User: The target is the protease inhibitor I42 family protein from Oceanirhabdus seepicola.

Target sequence: MCEKYLKEKKGTISILPFIPYYLKVGEDFVIELKENHFSSFRWHLSNYDRDLISLISKKSFDLAPIHILGRKHIVIWKFRSFYYGKITLQFNLYRSWEGINSSVEKLIYYITII

Starting binder: GPEDNMNFDEAVREFRRLSAELARLVEAASPATQAEVKAYAEQFERDAEAAGINLGLRGYIRLYRQLIELVRRRMAQ

Backbone model:
């Protein structure tokens, strides 16, 4: 019980939008976003404080290797925290050539690094 | 303890394993079973949406495990 719980706490956590999270310096977290690749709508990350966190990977996982779910993807954005402070991450869903003013959906993540 | 306690790196490995297995099974399955798999997956997503659940990687791991079980049962008949 205790050892299993400690091992899970060492792992990377997945966070939800609009809910505040508290992380310790050096912890990693992921943001999981869904995209339908039948369309050209993609999630875009606005500028953020690179002194506090760094995007260390962005990976897309096809949900339908057998094409059952069409061209749906989970796009996983993984971050590493480096310094304490408050940070807000904003994601907007739009077609790259139309720009952020055409955004059809917005997600905001609130993180405090301690 | 529950399998939903796996850390993220474990979840990525498990999802990739399940995705490869499901692809192999569905490729060998009858068209009727393939249609069943599609209908099941669509209903699973609709149920999650109705419950306000945002499916992430762990949610799709759960779905894929259920789909693999479904296909294996049909192949055993």

All structures and binding outcomes here are computed predictions, not experimental measurements.

In the first trial, would the binder replacements F15L and A23R be a gain or a loss for binding?

Reply: A predicted loss. In helix 1, F15 rests against the target's F61 and L63, whereas the smaller leucine reaches only F61. R23 meets the target's P65 more closely than alanine does, but the binder's V12 loses touch with F61. Thinner hydrophobic packing may be the cost, though the two replacements cannot be separated. The starting design remains the baseline.

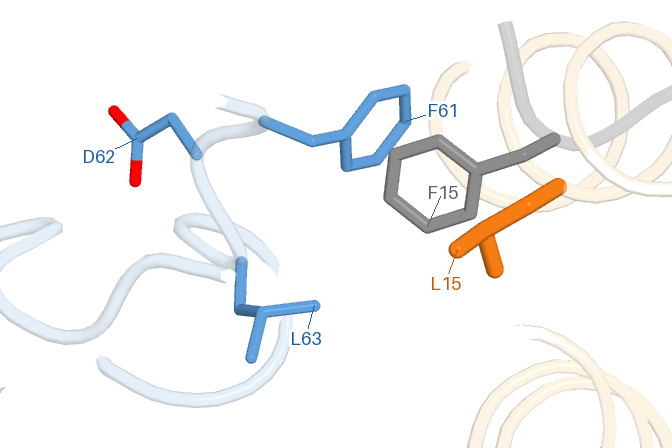
F15L beside the target's F61, D62 and L63, with the old side chain gray, the new one orange and target residues blue. Only one of the repeated predictions is pictured each time, with dashes for its possible hydrogen bonds; the discussion ignores those that don't recur across predictions.

User: Do N5Q and Y60S hurt binding?

Reply: Yes, predicted binding suffers badly, and no reliable bound arrangement emerges. The binder's N5, in a loop, only grazes the target, while Y60 in helix 3 nestles among the target's L63, L69 and I74. Serine is too small and polar to fill that space, making Y60S the likelier cause, though it is not tested alone.

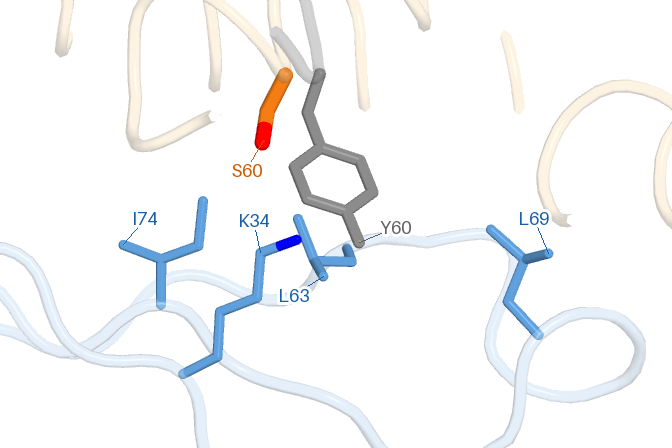
Y60S with the target's K34, L63, L69 and I74.

User: How does binding shift, if at all, with Y64L?

Reply: It shifts downward in the prediction. Y64, in helix 3, hydrogen-bonds to the backbone of the target's L63. Leucine has no hydroxyl and merely brushes the target's A64 and L69. The binder also moves, and its N54 and L55 lose their hydrogen bonds to the target's K34, suggesting that the tyrosine helps position the wider interface.

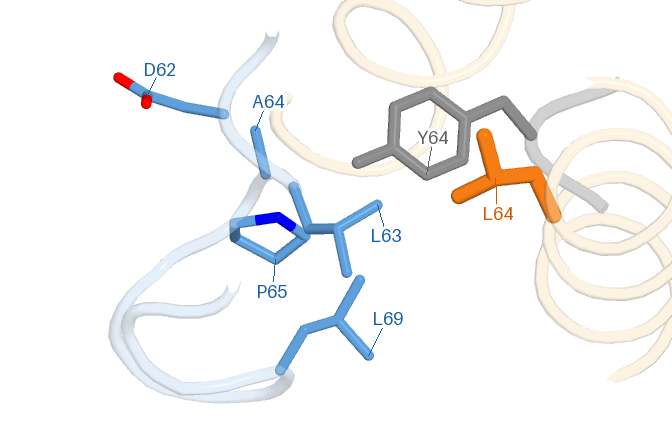
Y64L with the target's D62, L63, A64, P65 and L69.

User: What would you expect from G1V?

Reply: Expect roughly unchanged binding. Neither glycine nor valine makes lasting contact with the target from the binder's N-terminal loop, so the extra bulk probably has nothing to act on. The baseline keeps G1.

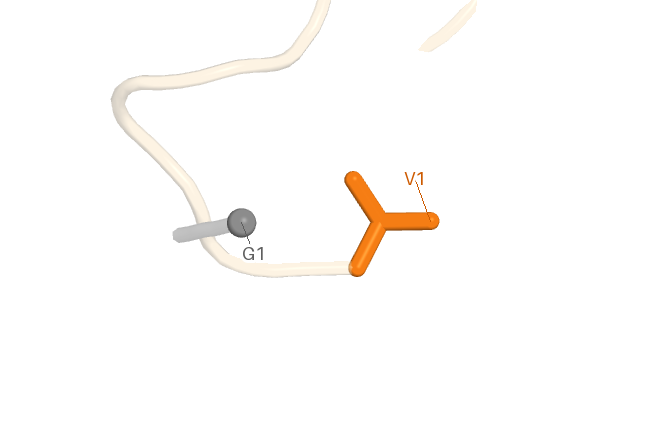
G1V, with the old binder overlaid on the new pose and no target residue near enough to draw.

User: Would E45I with L55I be a gain or a loss?

Reply: A large predicted loss. E45, in helix 2, forms a salt bridge with the target's K72, which isoleucine trades for nonpolar contact with the target's L69. The binder's loop residue 55 keeps its backbone hydrogen bond to the target's K34. Losing the charge pair could explain the drop, but so could strain from a beta-branched residue in that loop.

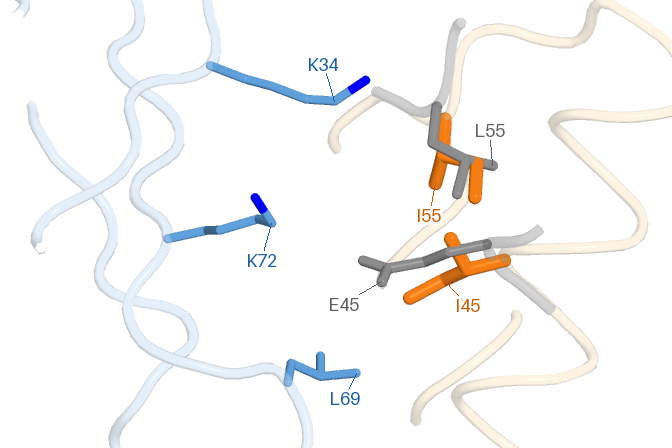
E45I and L55I with the target's K34, L69 and K72.

User: Does V12E hurt binding?

Reply: No, it is predicted to help. V12, in helix 1, leans on the target's F61. Glutamate preserves that contact and adds a salt bridge to the target's K59. It seems to suit a spot where an aromatic ring lies beside a positive charge, offering methylene groups to one and a carboxylate to the other. V12E enters the baseline.

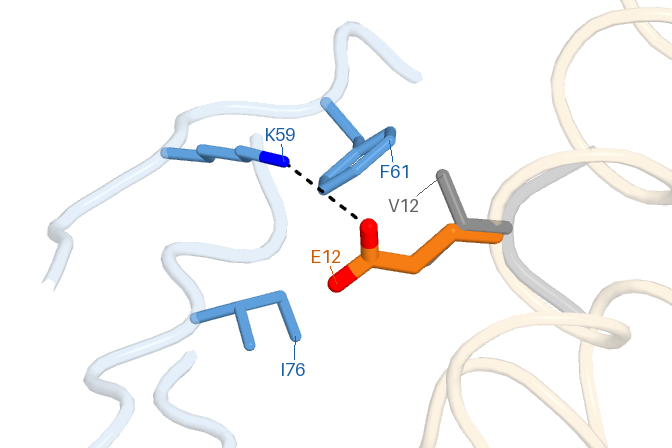
V12E with the target's K59, F61 and I76.

User: How does binding shift with V26I?

Reply: It shows no clear predicted shift. V26, in helix 1, only skims the target's P65, and the larger isoleucine settles against it. That closer fit is apparently insufficient by itself, and the baseline keeps valine.

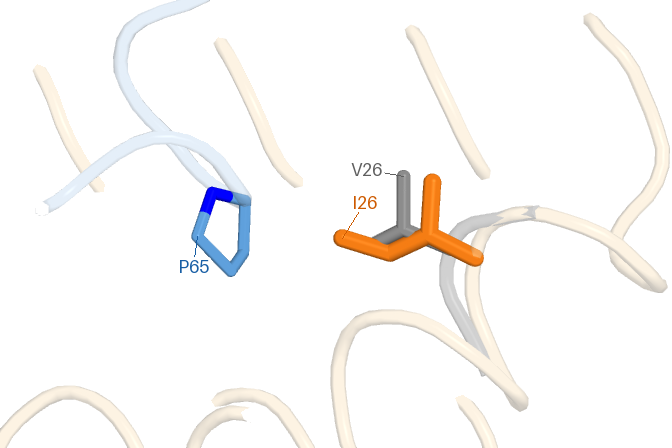
V26I beside the target's P65.

User: What would you expect from V26I together with K38R?

Reply: Expect stronger binding, probably. I26 again meets the target's P65. In helix 2, K38 lies against the target's I68, whereas arginine finds no consistent partner. Elsewhere, the binder's S19 and Y64 gain hydrogen bonds to the backbone of the target's A64, and its A23 closes onto P65.

Since V26I alone changes little, K38R appears to matter, by itself or in combination. Its own contacts do not explain why, though it may let the binder seat better against this target loop. Both replacements join V12E in the baseline.

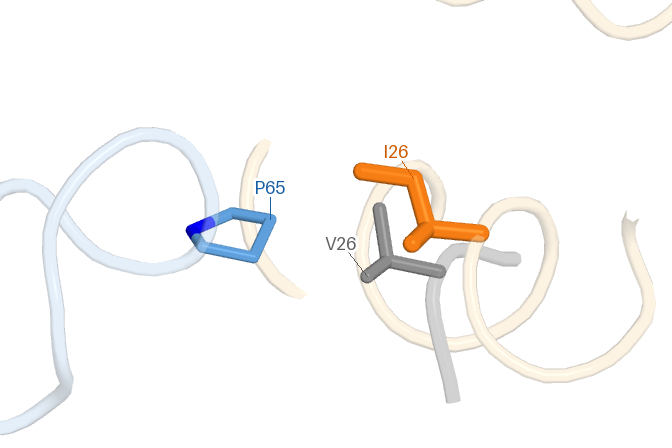
V26I, from the pair with K38R, beside the target's P65.

User: Would E12Q and A23V be a gain or a loss?

Reply: A large predicted loss. Glutamine still touches the target's F61 but lacks the charge for the K59 salt bridge. V23 keeps contact with the target's P65, yet the binder's S19 and Y64 lose their hydrogen bonds to the neighboring target backbone. The missing charge fits the earlier benefit of V12E, although the bulkier valine may also push the loop away.

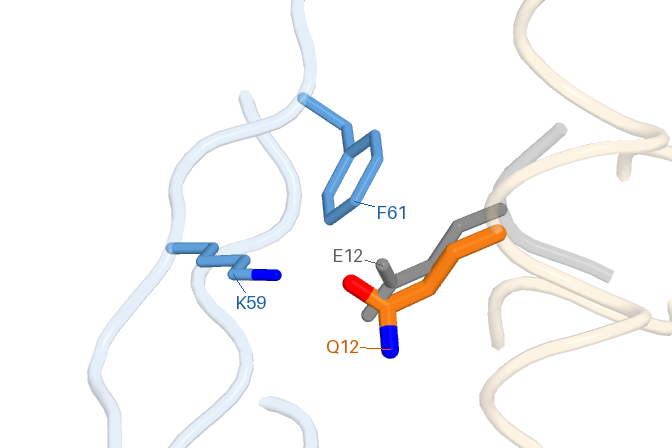
E12Q with the target's K59 and F61.

User: Do L57N and Y60F hurt binding?

Reply: Yes, severely in the prediction, which cannot place the binder with confidence. Both sit in helix 3. In the baseline, L57 contacts the target's F61 and I76 and makes a backbone hydrogen bond to E32, while Y60 lies against the target's L63, I66 and I74. Asparagine brings a polar group to a greasy surface, and phenylalanine removes a hydroxyl. Either could contribute.

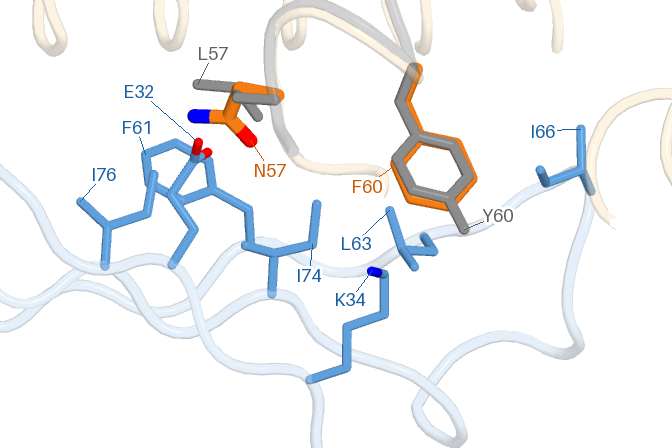
Y60F and L57N overlaid on the earlier pose, with the target's E32, K34, F61, L63, I66, I74 and I76.

User: How does binding shift with N54S and the binder's L63F?

Reply: Predicted binding shifts downward. N54, in the loop before helix 3, hydrogen-bonds to the target's K34, which the shorter serine hardly reaches. Phenylalanine in helix 3 makes fuller contact with the target's I66, but the binder loses the contacts of S19 with A64, A23 with P65 and L57 with F61. The lost bond or the added bulk may be responsible.

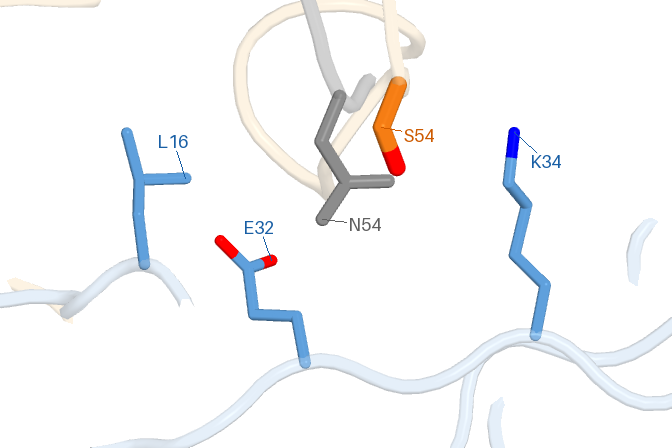
N54S with the target's L16, E32 and K34.

User: What would you expect from E45M and L57Y?

Reply: Expect much weaker binding, with no dependable docking. In this baseline, E45 hydrogen-bonds to the target's H67, a role methionine is poorly suited to. Tyrosine may also be too large for the space L57 occupies against the target's F61 and I76. This pair does not reveal which matters more.

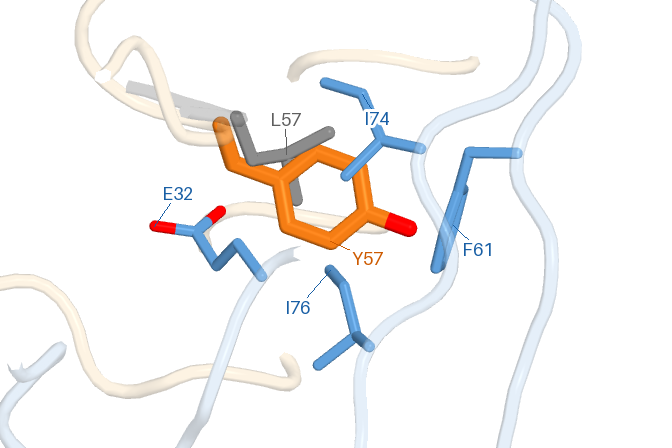
L57Y overlaid on the earlier pose, with the target's E32, F61, I74 and I76.

User: Would L57Y with N54S be a gain or a loss?

Reply: A large predicted loss, again without a trustworthy complex. The baseline's N54 bond to the target's K34 and L57 packing against F61 and I76 are both at stake. N54S appears earlier in a variant that still docks, whereas neither L57Y variant docks convincingly. That points toward the tyrosine without isolating it. Together with L57N, it suggests this site needs both leucine's size and its nonpolar character.

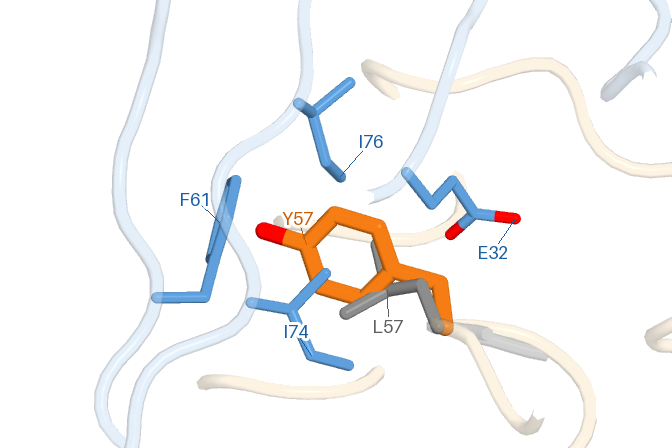
L57Y, from the pair with N54S, overlaid on the earlier pose with the target's E32, F61, I74 and I76.

User: Do D9E and N54D hurt binding?

Reply: Yes, they are predicted to. In helix 1, D9 now has only slight contact with the target's K78, and the longer glutamate forms a salt bridge there. D54 likewise turns the hydrogen bond with the target's K34 into a salt bridge. However, the binder's S19 and Y64 lose their bonds to the target's A64, and A23 leaves P65. The new charge pairs apparently fail to offset the looser hold on that loop.

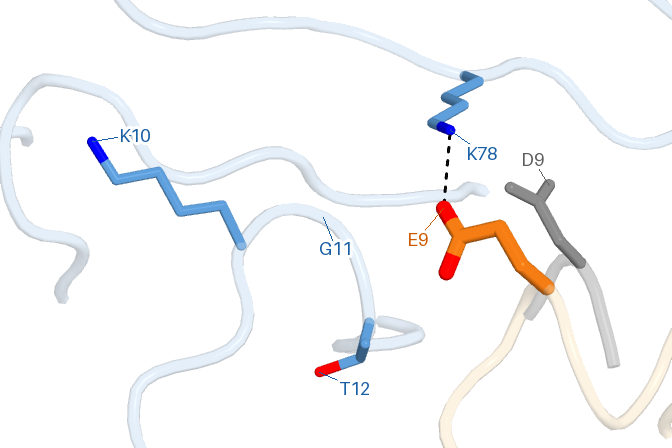
D9E with the target's K10, G11, T12 and K78.

User: How does binding shift with F15M?

Reply: It shifts sharply downward in the prediction. Phenylalanine spans the target's F61 and L63, while methionine only grazes L63. The binder's R38 picks up the target's I68, but L57 parts from F61, and S19 and A23 lose the target's A64 and P65. This single replacement suggests that hydrophobicity is not enough here: the broad, rigid ring probably supports the surrounding contacts.

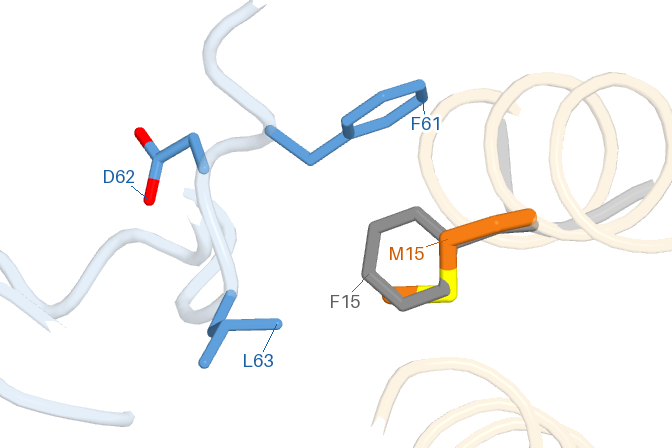
F15M with the target's F61, D62 and L63.

User: What would you expect from N54K?

Reply: Expect weaker binding. Lysine gives up the hydrogen bond to the target's K34 and lies against the target's L16 instead. The binder's L55 also loses its backbone bond to K34, and the S19 and A23 contacts with the target loop disappear. Lysine cannot accept a hydrogen bond as asparagine does, and repulsion from K34 may add to the cost.

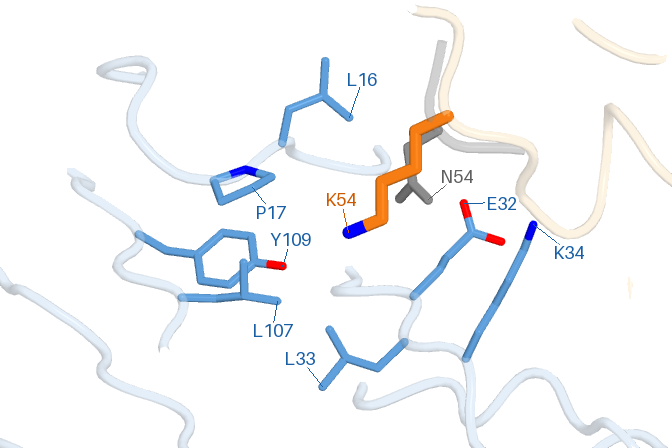
N54K with the target's L16, P17, E32, L33, K34, L107 and Y109.

User: Would F15L with N54V be a gain or a loss?

Reply: A predicted loss. The binder adopts a different pose, with L15 against the target's F18 instead of F61 and L63. V54 touches the target's K34, but its side chain cannot hydrogen-bond. Removing both the ring and the amide plausibly leaves the original placement less secure, though their shares are unknown.

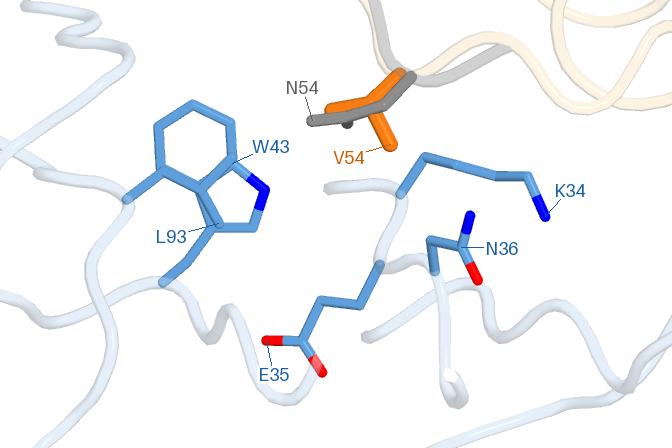
N54V, with the old binder overlaid on the new pose, beside the target's K34, E35, N36, W43 and L93.

User: Which design is best overall?

Reply: The baseline carrying V12E, V26I and K38R. It is predicted to bind far better than the starting design, with a confidently modelled interface.

Final binder: GPEDNMNFDEAEREFRRLSAELARLIEAASPATQAEVRAYAEQFERDAEAAGINLGLRGYIRLYRQLIELVRRRMAQ

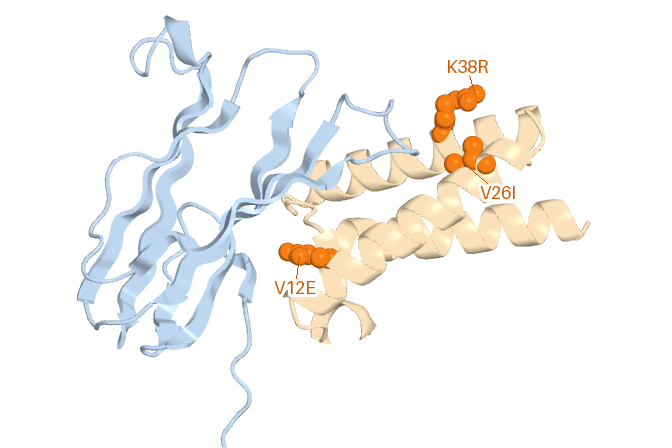
The final complex, with the target pale blue, the binder pale orange and side chains that differ from the start as orange spheres.

User: What does this target want from a binder?

Reply: The predictions favor close hydrophobic packing over the target's F61, L63, I74 and I76. On the binder, that means phenylalanine at 15, leucine at 57 and tyrosine at 60, though the evidence for 57 and 60 comes from paired replacements. F8 also covers the target's V30 and I76 but is untested.

Around that patch, they favor glutamate at binder position 12 for the target's K59, asparagine at 54 for K34, and tyrosine at 64 for the backbone of L63 and A64. The binder's S19, A23 and I26 line the target loop at A64 and P65, with R38 apparently helping indirectly, while E45 gives the target's H67 a polar partner.

The predictions argue against losing the ring at 15 or the hydrogen-bonding tyrosine at 64, putting polar or oversized residues at 57, shrinking 60, or placing a positive charge at 54. Extra salt bridges or nonpolar contacts bring no predicted benefit in variants that loosen the hold on the target's A64 and P65.